# Designing a nanobody against a RES family NAD+ phosphorylase

The target, a RES family NAD+ phosphorylase from Paracoccaceae (possibly one domain of it): MPAVEAVADLRIWRILRASDLPRLMDGAHHPEGRFHHDGQPAFYCSPSPQAAGHAVAPYLRPGDGPRLLVPLRLTVAGLCDLRDPATLARLGLAGDETAVPWRPQRAAGLPATTWRASDAVRASGAPGMIYTARSAPDRWHLVLFAWNAGPGSAALAPAGPPRPFIAPG

The starting nanobody, numbered sequentially along its chain: QVQLVESGGGLVRTGGSLRLSCAASGSGTSGIRAKWYRQAPGLQREWIATIFPNGFVIYASSVEGRFTGSRENEETVYLYLNNLEPEDTAVYYCEVFIPALGESYWGQGTQVTVSS

Predicted starting complex, target first:
């Protein structure tokens, strides 16, 4: 069965504390997240500065050091686009797995339904996936599972200098 | 087997300049990402710059405008230290990530001493 092939050359954005600049290309630190478990690698991408702002907002705390917005260039082939019904069928997915709230399931000791989607994509060998999220169903989101690791992985690099990020309110 | 060679440290007067280099050799050492750190006596190691495979450089605020990183080729990077001050005195370290190996390697460090 042929893999779904999507090619992207995109501008994405990451917000991080200035003290975390040396880890700009590191994936998620926590061993579990919406699309990773058991320490699996994941790099959660934002397609705009506004999307990046929304993604970090719940984690902003008083006393944190300054935060920076960093533009990145992403070049990748072979993403799984989970908005495409043919891709969902090929992976055995219903299509709503990525929208199921994962934190309540994990708090109850259950596997996250979102992991069914990310595990199927990882098993296909794709370096990442495009998905929709429950909180922002009108826009796409992107998570990478392999980056800067040679052929078959996504290439990520800075596309410009870090800029100050000013949180709303 | 991967080897890193750091060089270019030395003694210089305030306002002087040095060029540090970090060169990786061995099988699979193409496309390195290099990070420069420094450690002064009694202080914690401080990240100062990252030189990416595409040649872009990101700097710590403490050195921005005075230090310049560049990529010479797939295995070699430079860090130009300009307008040096005594507080720049430290051992400078290069940490290199090699994508094909999925591993990072550290050099032994090169001493930079800035006299008044």
């Amino acid at each position: 069965m042929p893999a779904v092939e999507a090619v992207a050359d995109l501008r994405i954005w990451r917000i991080l504390r200035a003290s975390d600049l040396p880890r700009l290309m590191d994936g998620a630190h926590h061993p579990e997240g919406r699309f990773h478990h058991d320490g699996q690698p994941a790099f959660y991408c934002s397609p705009s500065p506004q999307a990046a702002g929304h993604a970090v907002a719940p984690y902003l705390r008083p006393g944190d050091g300054p935060r920076l917005l960093v533009p990145l260039r992403l070049t990748v082939a072979g993403l799984c686009d989970l908005r495409d019904p043919a891709t969902l069928a090929r992976l055995g997915l219903a299509g709503d797995e990525t929208a199921v709230p994962w934190r309540p399931q994990r708090a109850a000791g259950l596997p996250a339904t979102t992991w069914r989607a990310s595990d199927a994509v990882r098993a296909s060998g794709a370096p990442g996936m495009i998905y929709t999220a429950r909180s922002a169903p009108d826009r796409w989101h992107l998570v990478l599972f392999a980056w800067n690791a040679g052929p078959g992985s996504a290439a990520l690099a800075p596309a410009g200098p870090p800029r100050p990020f000013i949180a709303p309110g | 087997q991967v080897q890193l060679v750091e060089s270019g440290g030395g003694l210089v007067r305030t306002g002087g300049s040095l060029r540090l280099s970090c060169a990786a050799s061995g099988s699979g050492t193409s496309g390195i990402r290099a990070k420069w750190y420094r450690q002064a006596p009694g202080l914690q190691r401080e990240w100062i710059a990252t030189i990416f495979p595409n040649g872009f450089v990101i700097y710590a605020s403490s050195v921005e405008g005075r230090f310049t990183g560049s990529r010479e080729n797939e295995e070699t990077v430079y860090l130009y230290l300009n307008n040096l001050e005594p507080e720049d005195t430290a051992v400078y370290y290069c940490e290199v990530f090699i994508p094909a190996l999925g591993e990072s390697y550290w050099g032994q460090g090169t001493q930079v001493t800035v006299s008044s």

All structures and binding effects here are computed predictions, not measurements.

## The CDR loops around the target's Met25 and Pro158

Q: If you tried N54S in the binder, what predicted outcome would you anticipate?

A: A large decline from the baseline (the best design so far). The binder's Asn54, in CDR2, rests against the target's Ala157 and hydrogen-bonds to the backbone of Pro158. With serine, the model finds no reliable way to dock the nanobody. Serine can donate a hydrogen bond too, but may be too short to make this one.

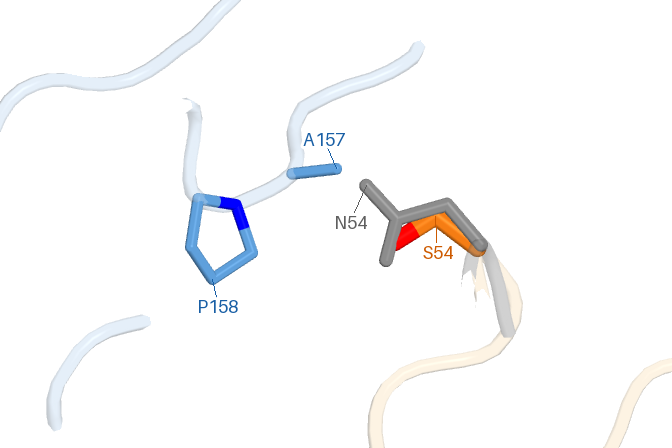
N54S laid onto the baseline pose near the target's Ala157 and Pro158, with the old side chain gray, the new one orange and target residues blue. Dashes in these pictures mark polar contacts in a single prediction; the text counts only contacts that most of the models share.

Q: Does R33K do anything to predicted binding?

A: Yes, it weakens it. The binder's Arg33, in CDR1, only grazes the target's Met25, and lysine does the same. Both are positively charged, so charge alone seems insufficient here. The contacts do not explain the difference.

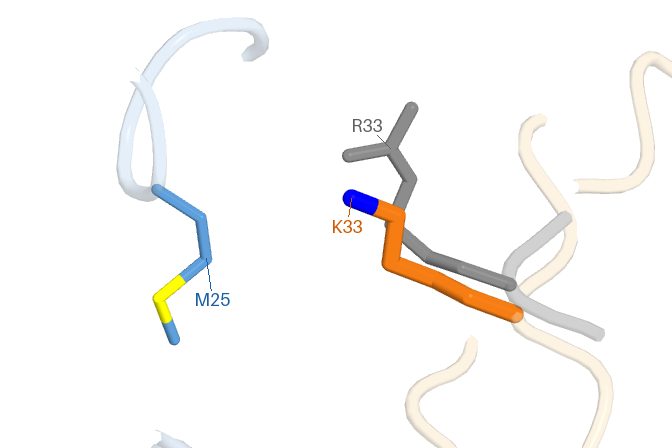
R33K beside the target's Met25.

Q: Is the F52M variant predicted to bind worse than the baseline?

A: Yes, far worse. The binder's Phe52, in CDR2, lies against the target's Met25 and Pro158, linking two stretches far apart in sequence. Methionine leaves the placement of the binder uncertain. It is hydrophobic but flexible, and probably cannot stand in for a flat, rigid ring.

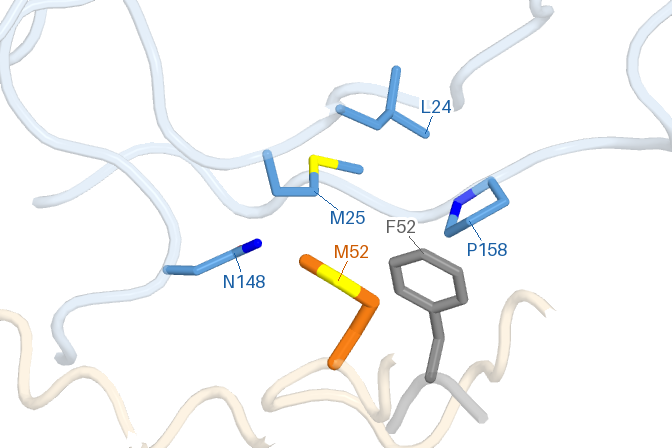
F52M among the target's Leu24, Met25, Asn148 and Pro158.

Q: What would you expect the model to make of K35L?

A: A decline. The binder's Lys35, in CDR1, hydrogen-bonds to the backbone of the target's Pro22. Leucine still touches Pro22, and the binder's Arg33 settles more closely against the target's Met25. A hydrocarbon side chain cannot make the hydrogen bond, however, and the added packing apparently fails to make up for it.

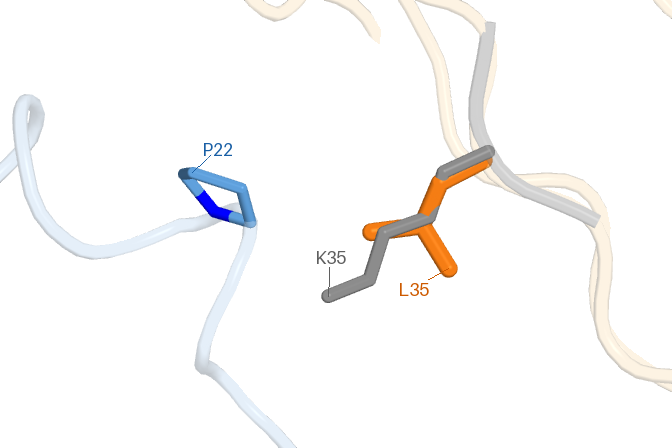
K35L next to the target's Pro22.

Q: Does P99Y change computed binding at all?

A: Yes, it weakens it greatly. The binder's Pro99, in CDR3, brushes the target's Asn148 and Ala149. Tyrosine makes fuller contact with Asn148, but the binder's Asn54 loses its packing against the target's Ala157. The bulky ring may shift the nanobody, or the loop may need proline's rigidity.

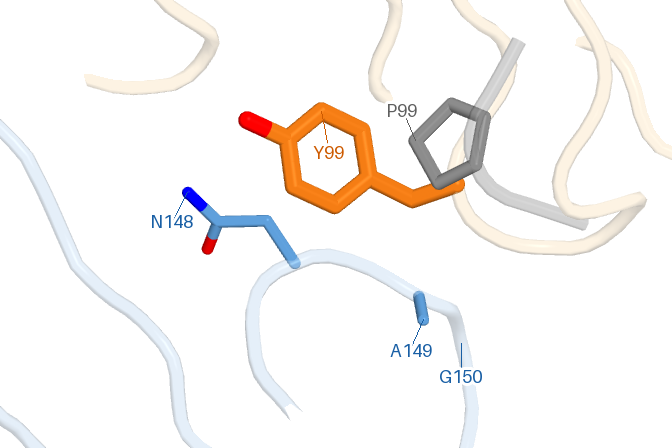
P99Y by the target's Asn148, Ala149 and Gly150.

Q: Is the N54W variant a poorer predicted binder than the baseline?

A: Yes, much poorer. With tryptophan, no dependable complex emerges to replace the one in which the binder's Asn54 meets the target's Ala157 and Pro158. A larger side chain fares badly, as a smaller one did, which suggests that the backbone hydrogen bond requires asparagine's particular size and geometry.

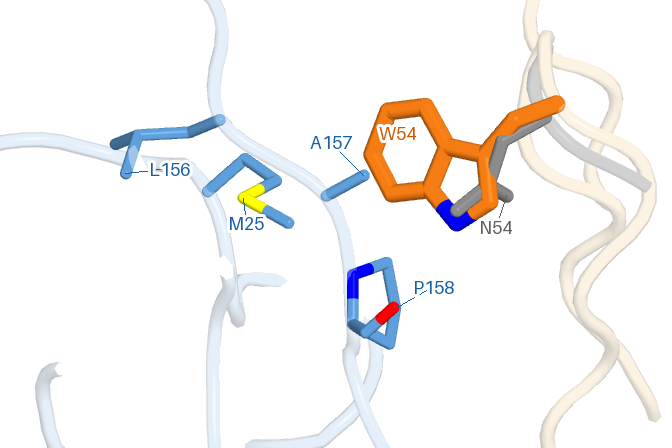
N54W overlaid on the baseline pose, with the target's Met25, Leu156, Ala157 and Pro158.

Q: If you tried F52I, what would you anticipate for predicted binding?

A: A steep decline. The model cannot settle on a binding arrangement. Isoleucine is nonpolar, but it is shorter than the binder's Phe52 and branches near the backbone, so it probably cannot span the target's Met25 and Pro158. As with methionine, hydrophobicity alone seems inadequate.

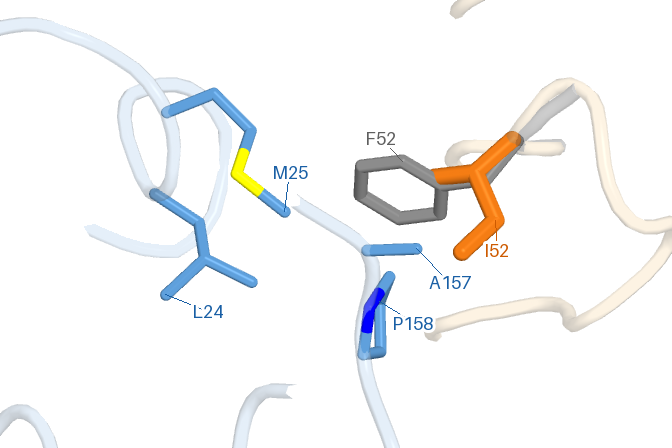
F52I placed on the baseline pose among the target's Leu24, Met25, Ala157 and Pro158.

## CDR2 along the target's proline-rich stretch

Q: Does F56Y have any effect on modelled binding?

A: Yes, it weakens it. The binder's Phe56 lies along the target's Pro158, Gly160 and Pro161. Tyrosine keeps all of these contacts, and the binder's Phe97 also comes to rest on the target's Asn148, so the contacts do not account for the decline. Possibly the added hydroxyl gives up water without finding a partner.

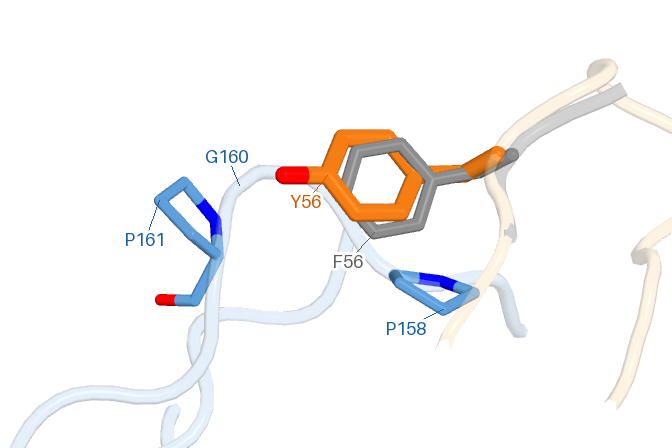
F56Y along the target's Pro158, Gly160 and Pro161.

Q: Is the F56G variant expected to bind worse than the baseline?

A: Yes, far worse. Glycine removes the binder's ring from the target's Pro158, Gly160 and Pro161, and the docking becomes unreliable. Proline rings and the exposed backbone at glycine make good surfaces for an aromatic face, so that lost cover is a likely cause. Glycine may also loosen CDR2.

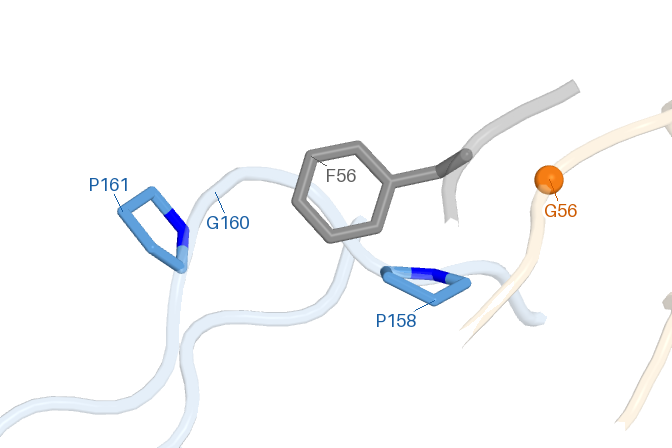
F56G with the target's Pro158, Gly160 and Pro161.

Q: What predicted outcome would you anticipate from F56K?

A: A large decline. Again the model offers no trustworthy complex. Lysine has a long hydrocarbon stem, but it is flexible and ends in a charge. The target's Pro158, Gly160 and Pro161, which the binder's Phe56 covers, have no acidic group to pair with it, so it is probably a poor match.

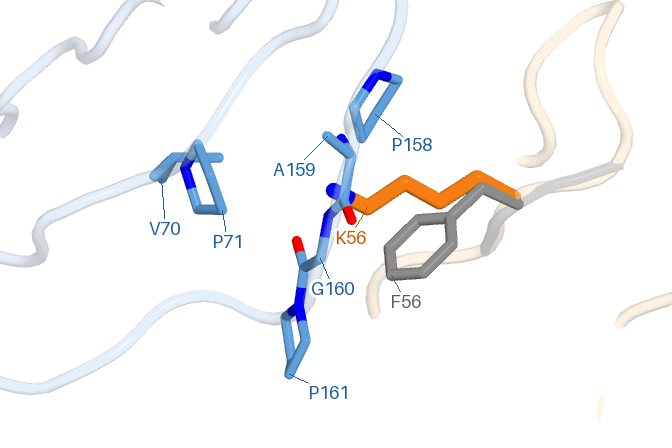
K56 of the F56K variant superimposed on the baseline pose near the target's Val70, Pro71 and Pro158 through Pro161.

Q: Does I58F do anything to predicted binding?

A: Yes, it strengthens it, and this variant becomes the baseline. The binder's Ile58, in CDR2, touches the target's Leu21, Pro158 and Pro162. Phenylalanine keeps those and also reaches Leu24 and Val70, which suggests that it fills a hydrophobic hollow more completely.

Other binder residues adjust as well. Arg33 presses against the target's Met25, Phe97 meets Asn148, and Phe56 trades Pro161 for Ala159.

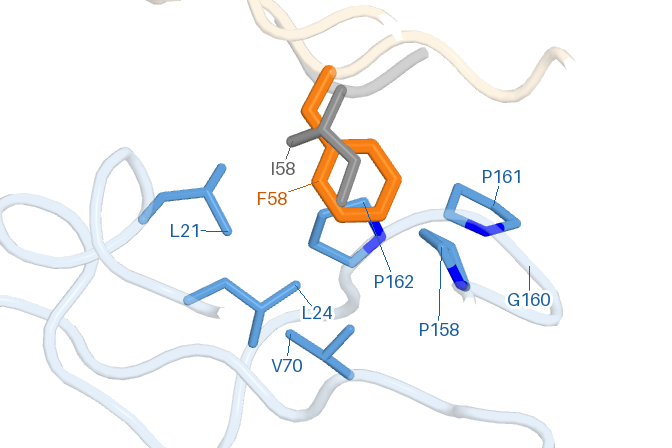
I58F among the target's Leu21, Leu24, Val70, Pro158 and Pro162.

## The side facing the target's Met25 and Asn148

Q: Is the R33I variant worse at binding than the baseline, as modelled?

A: Yes, much worse. In this baseline the binder's Arg33 rests on the target's Met25. Isoleucine loses that contact and only skims Asn148, while the binder's Phe97 comes away from that same target residue. Since lysine also fell short, arginine's length and broad guanidinium group may both matter, perhaps by supporting neighboring side chains.

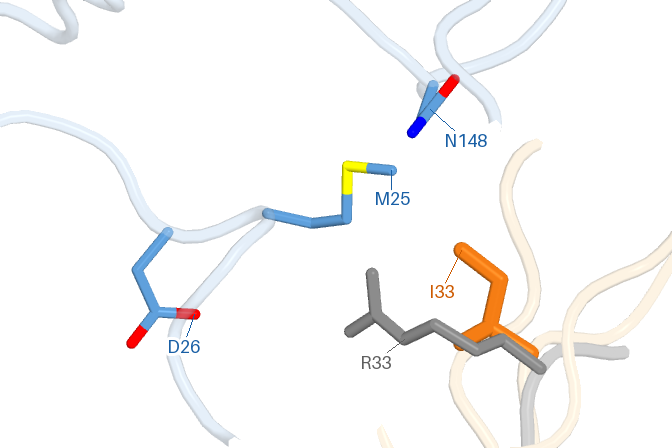
R33I near the target's Met25, Asp26 and Asn148.

Q: If you tried F97Y, what would you expect of predicted binding?

A: An improvement, and the replacement joins I58F in the baseline. The binder's Phe97, in CDR3, sits against the target's Asn148. Tyrosine preserves that packing and adds a hydrogen bond to the Asn148 backbone. This likely explains the gain, which comes even though the binder's Arg33 eases off the target's Met25. Unlike at binder position 56, the extra hydroxyl appears to have a partner.

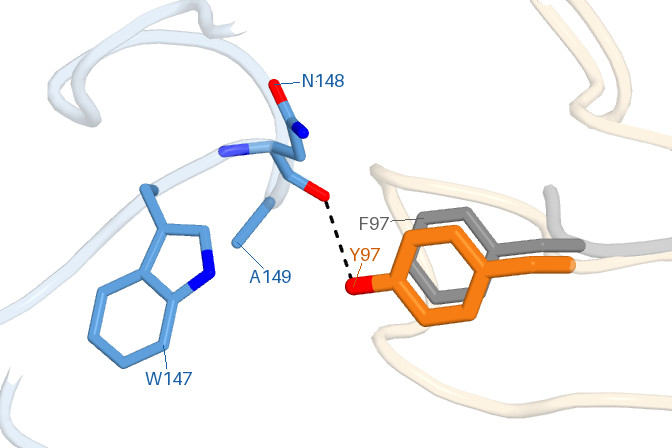
F97Y beside the target's Trp147, Asn148 and Ala149.

## The CDR2 and CDR3 contacts

Q: Does F56D alter computed binding?

A: Yes, it weakens it sharply. The binder's Phe56 now covers the target's Pro158, Ala159 and Gly160, and with aspartate no convincing bound arrangement is found. A short, negative side chain offers little to this largely nonpolar surface. Both charges now fare badly here, consistent with a need for an uncharged ring.

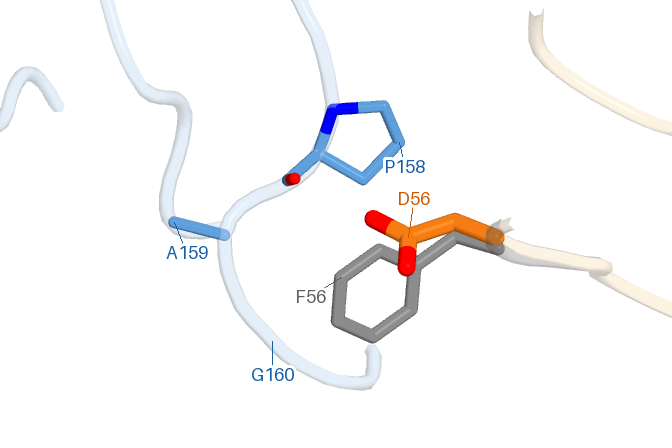
F56D set onto the baseline pose by the target's Pro158, Ala159 and Gly160.

Q: Is the Y97L variant predicted to bind worse than the baseline?

A: Yes, worse. The binder's Tyr97 both leans on the target's Asn148 and hydrogen-bonds to its backbone, whereas leucine keeps no consistent contact with the target. The binder's Phe52 also loses a contact it makes with the target's Leu24 in the baseline. The ring presumably supplies the reach, and the hydroxyl the bond.

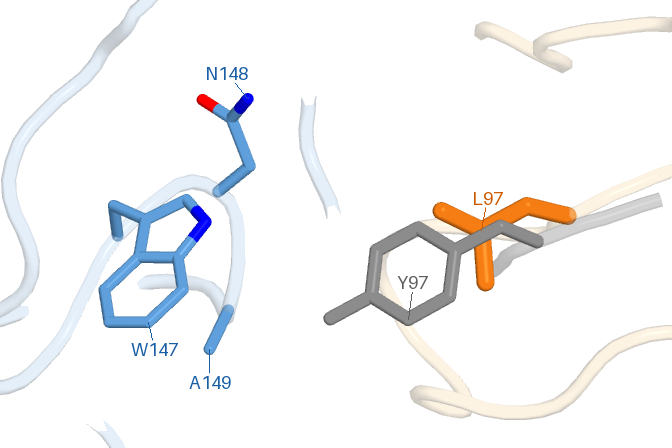
Y97L with the target's Trp147, Asn148 and Ala149.

Q: What outcome would you anticipate for F58N in the predictions?

A: A decline. The binder's Phe58 nestles among the target's Leu21, Leu24, Val70, Pro158 and Pro162, but asparagine retains only Leu21. The binder's Phe52 also slips off the target's Leu24. A small polar amide probably leaves this hollow underfilled, in line with phenylalanine's advantage over isoleucine.

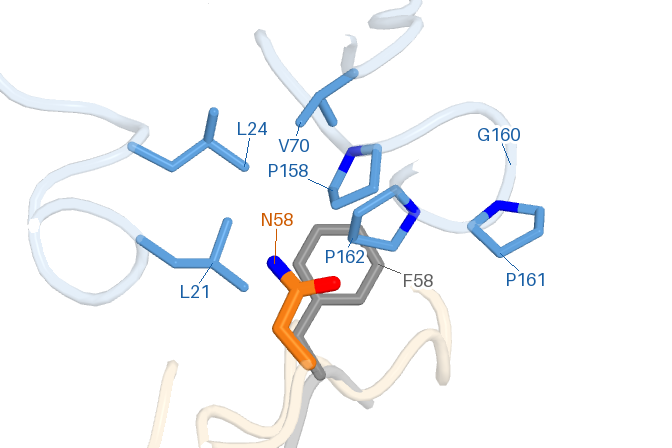
F58N among the target's Leu21, Leu24, Val70, Pro158 and Pro162.

Q: Does F52G make any difference to predicted binding?

A: Yes, it weakens it severely. The binder's Phe52 bridges the target's Leu24, Met25 and Pro158, and without a side chain there the model cannot place the nanobody with confidence. Together with methionine and isoleucine, this points to the aromatic ring as an anchor of the interface.

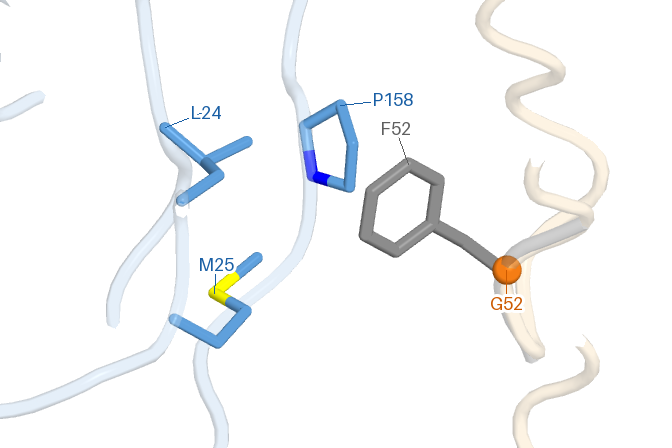
F52G mapped onto the baseline pose near the target's Leu24, Met25 and Pro158.

Q: Is the N54V variant expected to be a worse binder than the baseline?

A: Yes, by a wide margin, and its position on the target is left in doubt. Valine is close in size to the binder's Asn54, but its side chain cannot hydrogen-bond to the backbone of the target's Pro158. Along with serine and tryptophan, it suggests that this spot beside the target's Ala157 needs a donor in just the right place.

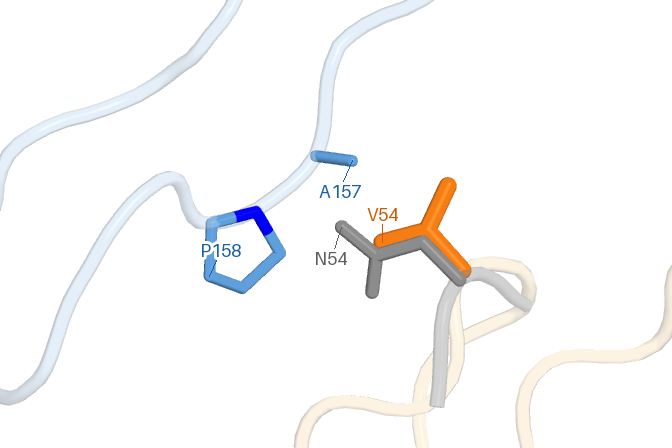
N54V overlaid on the baseline pose beside the target's Ala157 and Pro158.

## What this target wants from a binder

The best design carries I58F/F97Y. It is predicted to bind far better than the starting nanobody, and its interface is modelled with confidence.

Its sequence: QVQLVESGGGLVRTGGSLRLSCAASGSGTSGIRAKWYRQAPGLQREWIATIFPNGFVFYASSVEGRFTGSRENEETVYLYLNNLEPEDTAVYYCEVYIPALGESYWGQGTQVTVSS

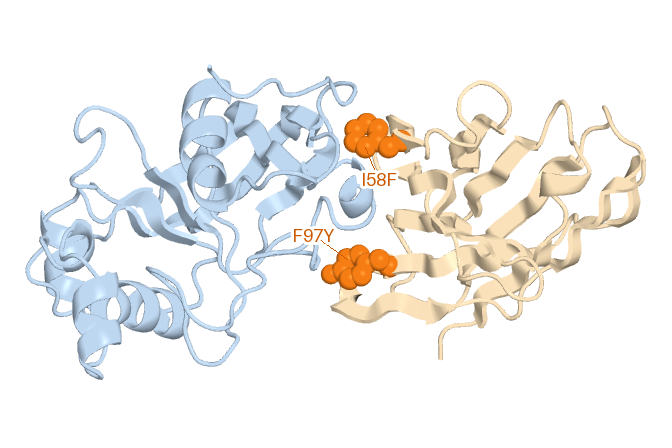
The whole final complex, with the target pale blue, the binder pale orange and the I58F/F97Y side chains as orange spheres.

The predictions favor a cluster of CDR2 phenylalanines around the target's Pro158, which all of them touch. The binder's Phe52 extends to the target's Leu24 and Met25, Phe56 covers Ala159 and Gly160, and Phe58 reaches Leu21, Leu24, Val70 and Pro162. The binder's framework Trp47 rests on the target's Leu21 and Pro22, though no trial tests it.

Around this nonpolar core, the predictions favor hydrogen bonds to the target's backbone: from the binder's Lys35 to Pro22, Asn54 to Pro158, and Tyr97 to Asn148. They also favor keeping the binder's Pro99, which ends up against the target's Ala149, and Arg33, whose value the contacts do not fully explain.

The binder replacements to avoid, on these predictions, are non-aromatic side chains at 52, 56, 58 or 97, a charge or an added hydroxyl at 56, leucine at 35, tyrosine at 99, and any of those tried at 33 or 54. Added bulk is favored where it appears to fill a hydrophobic hollow, and an added polar group where it finds a partner.